Interviewer: The target is restriction subunit R of a bacterial type I restriction-modification system, or possibly one domain of it: MNEAETRAELIDPKLKACGWGVVEGSKVLREYNITAGKIQTGGGRGKREIADYMLVYKGIKLAVVEAKSAALEVGEGVMQAKKYAEKLKLQTTYSSNGEAIYQICMKTGEEGLVTDFFKP

The starting design is a 94-residue minibinder: RELMIKFKVEYEGSVSELIKIFEELGFSVEKEDDELFTLLAFSKKTKKGELKVYVTVWKDGRIVVLLASSKKIETVKVSSFEELKEVLLKIINQ

Predicted structure:
Amino acid sequence: MNEAETRAELIDPKLKACGWGVVEGSKVLREYNITAGKIQTGGGRGKREIADYMLVYKGIKLAVVEAKSAALEVGEGVMQAKKYAEKLKLQTTYSSNGEAIYQICMKTGEEGLVTDFFKP
Amino acid sequence: RELMIKFKVEYEGSVSELIKIFEELGFSVEKEDDELFTLLAFSKKTKKGELKVYVTVWKDGRIVVLLASSKKIETVKVSSFEELKEVLLKIINQ
Repeated sequence: MNEAETRAELIDPKLKACGWGVVEGSKVLREYNITAGKIQTGGGRGKREIADYMLVYKGIKLAVVEAKSAALEVGEGVMQAKKYAEKLKLQTTYSSNGEAIYQICMKTGEEGLVTDFFKP
Repeated sequence: RELMIKFKVEYEGSVSELIKIFEELGFSVEKEDDELFTLLAFSKKTKKGELKVYVTVWKDGRIVVLLASSKKIETVKVSSFEELKEVLLKIINQ
């Protein structure tokens, strides 16, 4: 199962079951550009960084979800999730391969596997 | 075979000590330092393929070592860098 299939068949349904994109005021943004709005001078363009999912509730950005193929480990997704949450000043971020959900609390530094995404 | 190692130490000098440990074990490192943490990506080629270890050093001194090799993660707590070395050596010699 590749990443696109993992997102469509495992991650999207889990987000929906938690209420994301269903509960009034909740939205799921996809392919969210982390570097949007930066104007580069003096050195060329930095890497384009795109989060697979951004969870928004009542206009407030709450968490990133980094997706990996169900056949892959969550580790690099964990590093990317941490980087994006730091840049966006989010309190919560996730990496998931559809079967595992790894949650990071940026405020406390607690991290590990959880059974579900938080609800809106 | 999934492993997450957690422990807490004084932050001062901890990144340098981690890099030293992993380099002595034959890993190369990529490092990124941010406001809340330092991220370390260690890699080593072995006969069984590339071994990757992802380490987060939180600025409050918490350290999380994540071996990225399967879908299931088991957590192990250690209390020192010496215990960390012991666990890593067992994993490398598998």

Where do they meet?

Designer: The binder's strands and loops cover a helical stretch of the target, from Val74 to Glu86, and neighbouring strands and a loop between Tyr102 and Leu113. All structures and binding changes here are computed predictions, not measurements.

Interviewer: The first round is L66F. Gain, loss, or wash?

Designer: A large predicted loss. Binder Leu66, on the fifth strand, rests against target Val78. With phenylalanine, the binder cannot be placed reliably, perhaps because the ring crowds that spot. The start remains the working design.

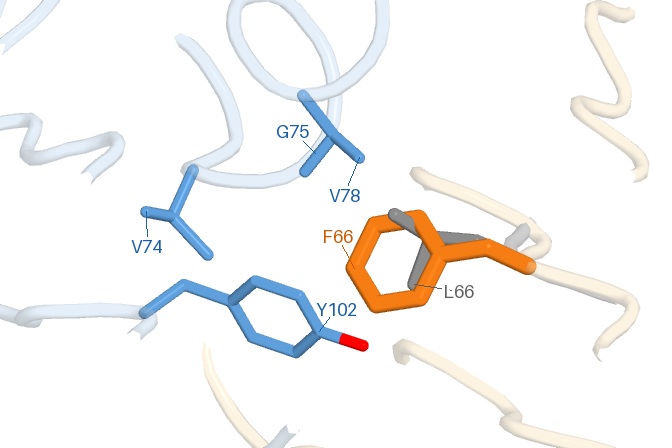
L66F is shown with target Val74, Gly75, Val78 and Tyr102, with the old side chain gray, the new one orange and target residues blue. These views use one predicted model apiece and draw its polar contacts as dashes; some don't hold up in repeat predictions, and the text doesn't count them.

Interviewer: Does the binder attach better after R62Y?

Designer: No, it is predicted to attach far less well. Binder Arg62, also on the fifth strand, hydrogen-bonds to the target's Thr108 backbone, touches Gly109 and forms a salt bridge with Glu110. Tyrosine leaves no trustworthy arrangement to inspect, so arginine stays.

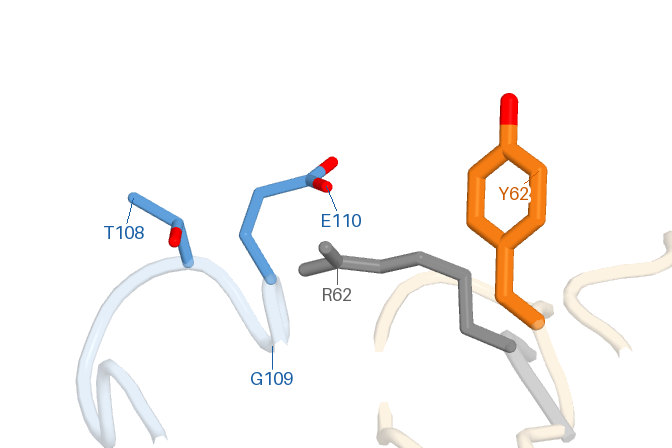
R62Y is shown with target Thr108, Gly109 and Glu110.

Interviewer: Is A68E affinity-enhancing, affinity-reducing, or neutral?

Designer: Neutral, as modelled. Binder Ala68, on the fifth strand, touches target Glu73. Glutamate keeps that contact and reaches target Gly75, hydrogen-bonding to its backbone. Placing a negative charge near the target's acids may offset the benefit. The mutation is not kept.

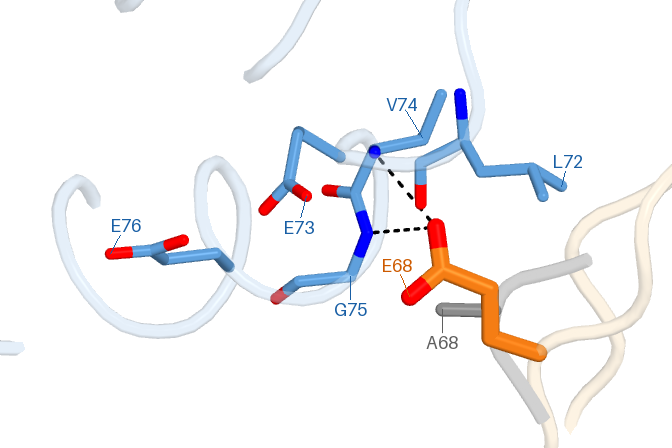
A68E is shown with the target stretch from Leu72 to Glu76.

Interviewer: How does R62L alter recognition of the target?

Designer: Predicted recognition is about the same, and the working design stands. Leucine still touches target Gly109 but gives up the hydrogen bond and salt bridge. Those links therefore look dispensable, which suggests that tyrosine's trouble lies in its bulky, rigid ring.

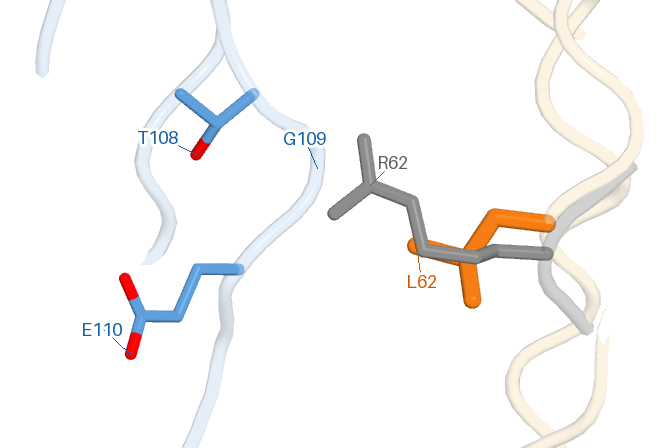
R62L is shown beside target Thr108, Gly109 and Glu110.

Interviewer: L36M together with L66F: gain, loss, or wash?

Designer: A large computed loss, and neither is kept. Binder Leu36 lies in a loop against target Glu86 and Met106, but the variant has no dependable placement. L66F does that alone, so this round says little about methionine.

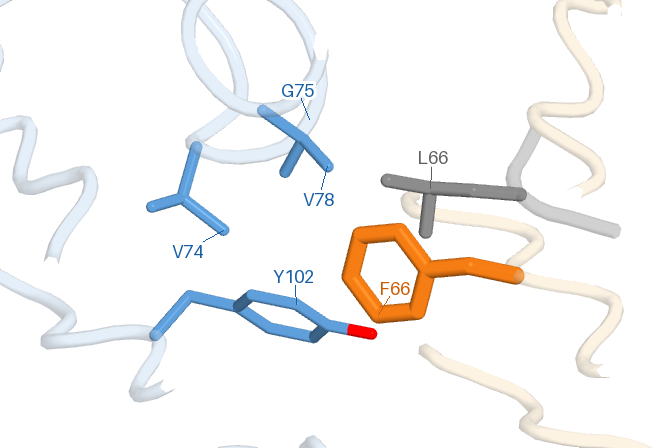
L66F is shown among target Val74, Gly75, Val78 and Tyr102.

Interviewer: Is attachment any better with D34S?

Designer: Yes, far better in the prediction. Binder Asp34 sits in a loop against target Glu86, acid beside acid. Serine hydrogen-bonds to that glutamate instead, as does the backbone of binder Leu36. Farther off, binder Lys52 gains a salt bridge and Tyr54 a hydrogen bond to target Glu76. Binder Glu35 loses its salt bridge to target Lys89 but also its close approach to Glu86's charge. Less repulsion probably lets the binder settle better. D34S enters the working design.

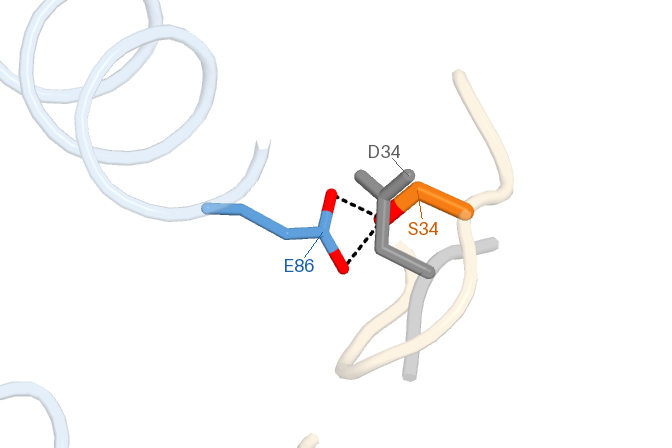
D34S is shown with target Glu86.

Interviewer: How would you classify S34D with F37E?

Designer: Strongly affinity-reducing, by prediction. The restored aspartate loses serine's hydrogen bond, and the loop's backbone bonds to target Glu86 go too. Binder Phe37, on the third strand, nestles against target Lys82, Glu86 and Met106, whereas glutamate only grazes Lys82. Undoing D34S could explain much of the loss, so F37E's share is unclear. Both are dropped.

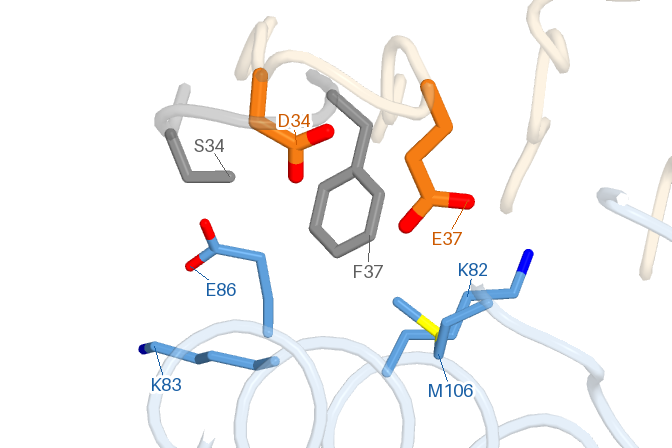
F37E and S34D are shown with target Lys82, Lys83, Glu86 and Met106.

Interviewer: What does R62K do to recognition?

Designer: It is essentially unchanged in the model. In the working design, binder Arg62 touches target Thr108 and bonds to its backbone. Lysine trades that for contact with target Gly109 and a salt bridge to Glu110, while binder Trp58 picks up target Ile104 and Glu111. The exchange appears even, and arginine stays.

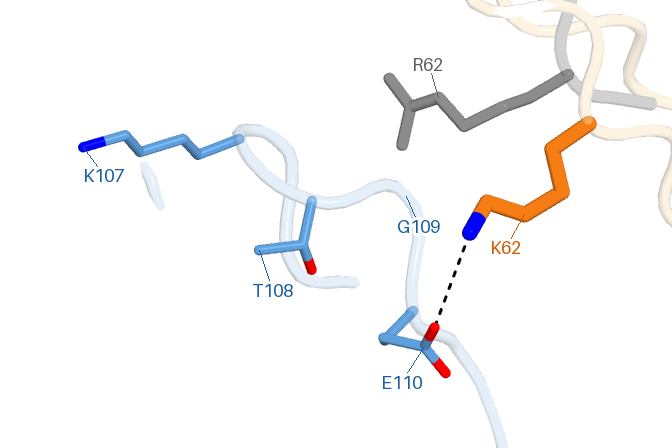
R62K is shown with target Lys107, Thr108, Gly109 and Glu110.

Interviewer: A quick check on E32K plus E35T: gain, loss, or wash?

Designer: A predicted loss, so neither is kept. Binder Glu32, on the second strand, forms a salt bridge with target Lys83, and lysine puts like charges together there. Binder Thr35 preserves the loop's backbone bond to target Glu86. The charge reversal is the likelier cause, though it is not isolated.

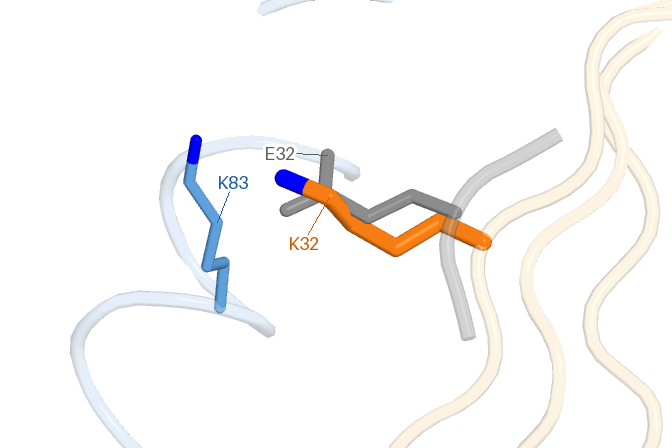
E32K is shown with target Lys83.

Interviewer: Does W58D make the binder attach better?

Designer: No, modelled attachment is far weaker. Binder Trp58, on the fourth strand, covers target Met106 and Gly109. Aspartate makes no lasting contact, and binder Phe37 also slips off target Glu86. A short, charged side chain presumably cannot replace that broad ring. Tryptophan stays.

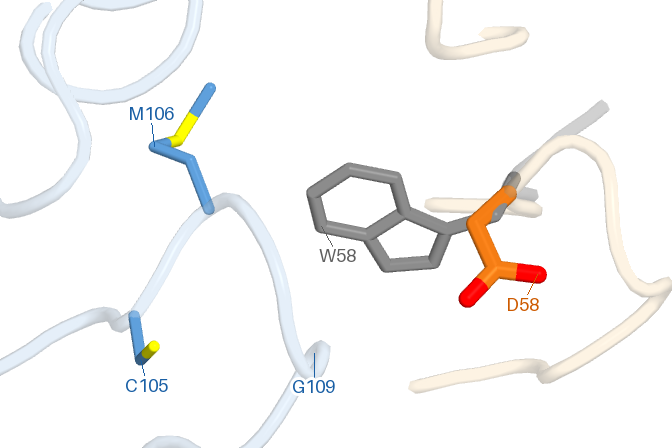
W58D is shown with target Cys105, Met106 and Gly109.

Interviewer: Do F37A and T56W together enhance affinity, reduce it, or leave it alone?

Designer: They sharply reduce predicted affinity and are dropped. Alanine removes the binder's Phe37 ring, while tryptophan replaces Thr56, a small fourth-strand residue that hydrogen-bonds to target Lys82. No convincing complex emerges. A cavity, crowding or both could be responsible.

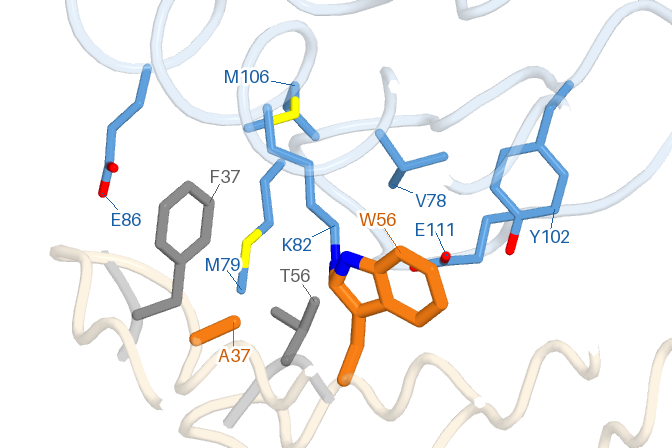
T56W and F37A are shown with target residues including Val78, Met79, Lys82, Glu86 and Met106.

Interviewer: How does recognition change with L66F and K72W?

Designer: It is predicted to worsen. Binder Leu66 now touches target Val78 and Tyr102. Phenylalanine keeps Tyr102 but leaves Val78 for Val74 and Gly75. In a binder loop, Lys72 only brushes target Leu113, and tryptophan finds no stable partner. A poorly fitting Phe66 would agree with earlier rounds, though K72W may contribute. Neither is kept.

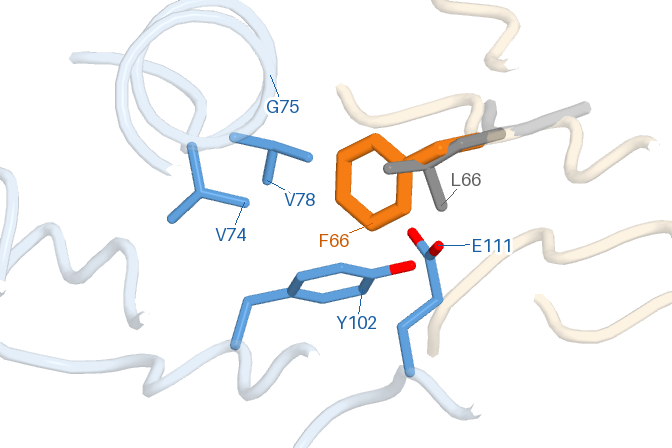
L66F is shown with target Val74, Gly75, Val78, Tyr102 and Glu111.

Interviewer: And A68I: gain, loss, or wash?

Designer: A computed gain. In the working design, binder Ala68 scarcely reaches target Glu73 and Gly75. Isoleucine lies against both and against Glu76, and binder Lys71 adds a backbone hydrogen bond to target Glu73. It seems to fill the space without glutamate's charge, although A68E comes from a different background. A68I joins D34S.

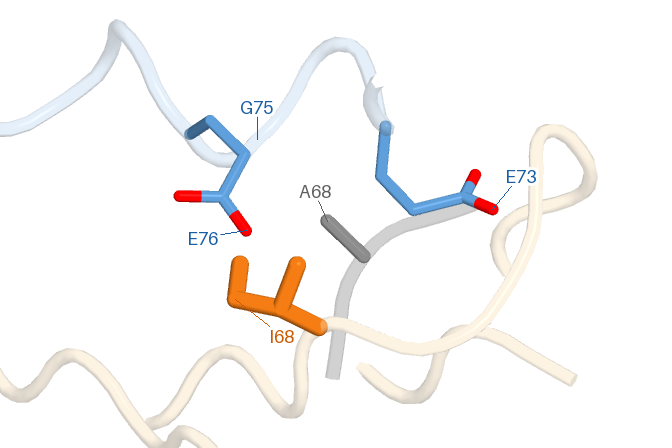
A68I is shown with target Glu73, Gly75 and Glu76.

Interviewer: With K6E and L39V, does the binder hold on better?

Designer: No, it is expected to hold far less well. Binder Lys6, on the first strand, pairs with target Glu110, and glutamate loses that salt bridge. Binder Leu39, on the third strand, spans target Met79 and Lys83, while the shorter valine reaches only Met79. Binder Tyr54 also loses its packing against target Glu76. Either mutation could matter, and both are dropped.

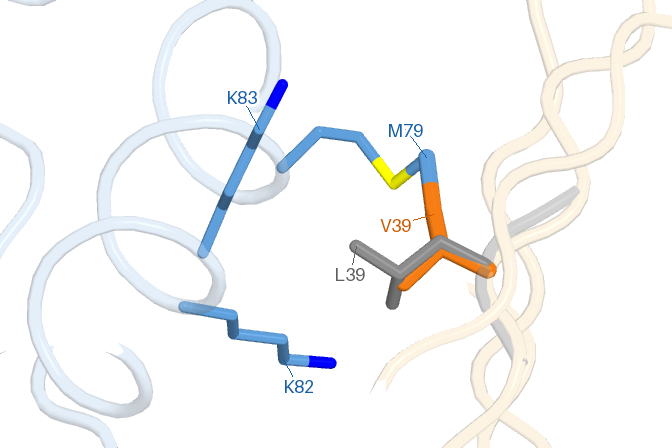
L39V is shown with target Met79, Lys82 and Lys83.

Interviewer: How do you classify E2I with I73N?

Designer: Affinity-enhancing, in the prediction. Binder Glu2, on the first strand, sits near the like charge of target Glu73. Isoleucine removes that pairing and settles against target Tyr102 and Leu113, the patch previously covered by binder loop residue Ile73. Binder Asn73 retains only Leu113, and the backbone bond to target Glu73 passes from binder Lys71 to Arg1. Easing repulsion while keeping the patch covered may explain the gain. The pair enters the working design and shares the credit.

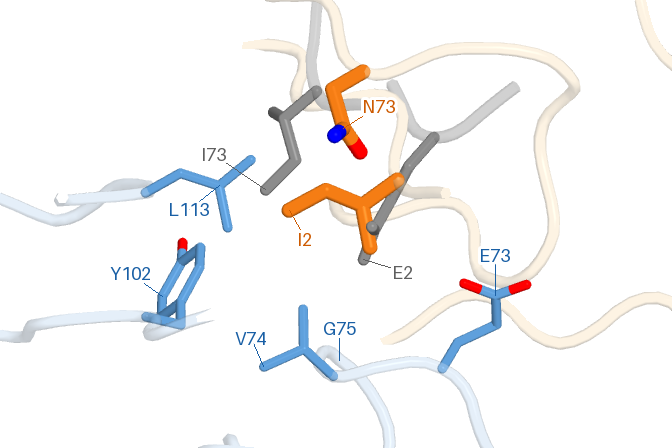
E2I and I73N are shown with target Glu73, Val74, Gly75, Tyr102 and Leu113.

Interviewer: How does V55R affect recognition?

Designer: Modelled recognition worsens greatly. Binder Val55, on the fourth strand, only skims target Met79, yet arginine leaves the complex without a reliable arrangement. That faint contact does not explain it. Since binder Tyr54 and Thr56 face the target, Val55 probably points into the binder's core, where a charge could disturb the fold. Valine stays.

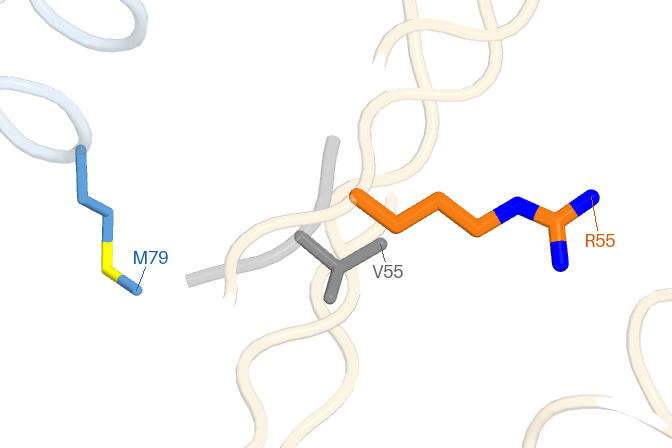
V55R is shown with target Met79.

Interviewer: F37K with V64K: gain, loss, or wash?

Designer: A large predicted loss. One lysine replaces the binder's Phe37 ring beside target Lys82, and the other replaces fifth-strand Val64, which rests on target Glu111. The binder's position becomes uncertain. Lost packing and repulsion from Lys82 are plausible, but the mutations cannot be separated. Neither is kept.

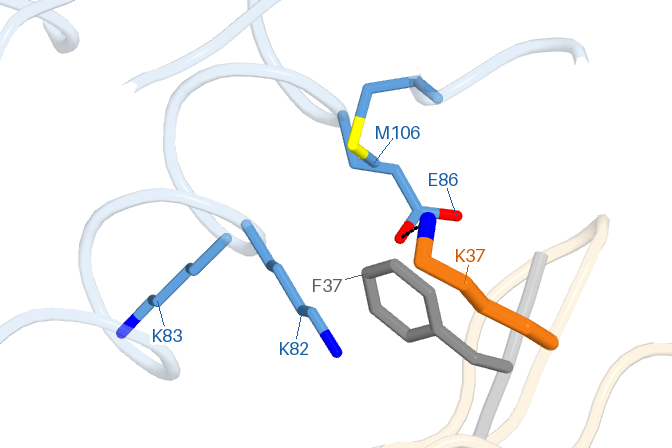
F37K is shown with target Lys82, Lys83, Glu86 and Met106.

Interviewer: Which design ranks best overall?

Designer: The one carrying E2I, D34S, A68I and I73N. It is predicted to bind far better than the start, with a confidently modelled interface: RILMIKFKVEYEGSVSELIKIFEELGFSVEKEDSELFTLLAFSKKTKKGELKVYVTVWKDGRIVVLLISSKKNETVKVSSFEELKEVLLKIINQ

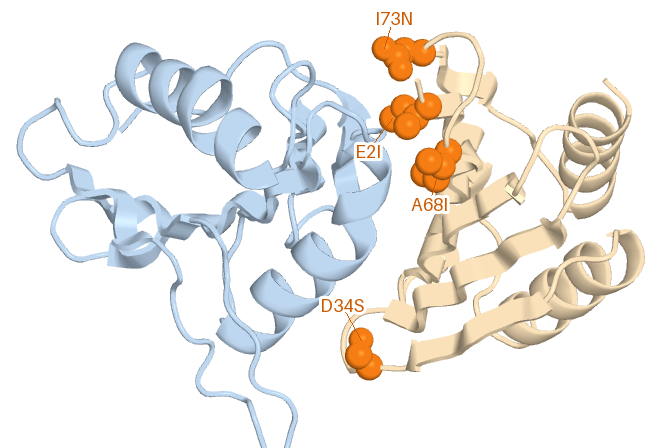
The whole final complex shows the target in pale blue and the binder in pale orange, with side chains that differ from the start as orange spheres.

Interviewer: So what does this target want from a binder?

Designer: The predictions favor a hydrophobic sheet with well-matched polar edges. At the centre, binder Phe37, Leu39, Tyr54 and Thr56 lie against the target helix, Trp58 covers target Met106 and Gly109, and Leu66 meets target Val78 and Tyr102. Single mutations support the broad ring at 58 and leucine over phenylalanine at 66. The case for the others rests on contacts or paired mutations.

At the edges, they favor a small, neutral hydrogen-bond donor at binder position 34, facing target Glu86, and a branched hydrophobic side chain at 68. With less certainty, they favor binder Ile2 with Asn73 over target Tyr102 and Leu113, an acid at 32 opposite target Lys83, and lysine at 6 near target Glu110 and Glu111.

Binder position 62 accepts arginine, lysine or leucine, but fares badly with tyrosine. Elsewhere, the predictions argue against facing like charges, stripping the rings from 37 or 58, and putting arginine at the probably buried position 55.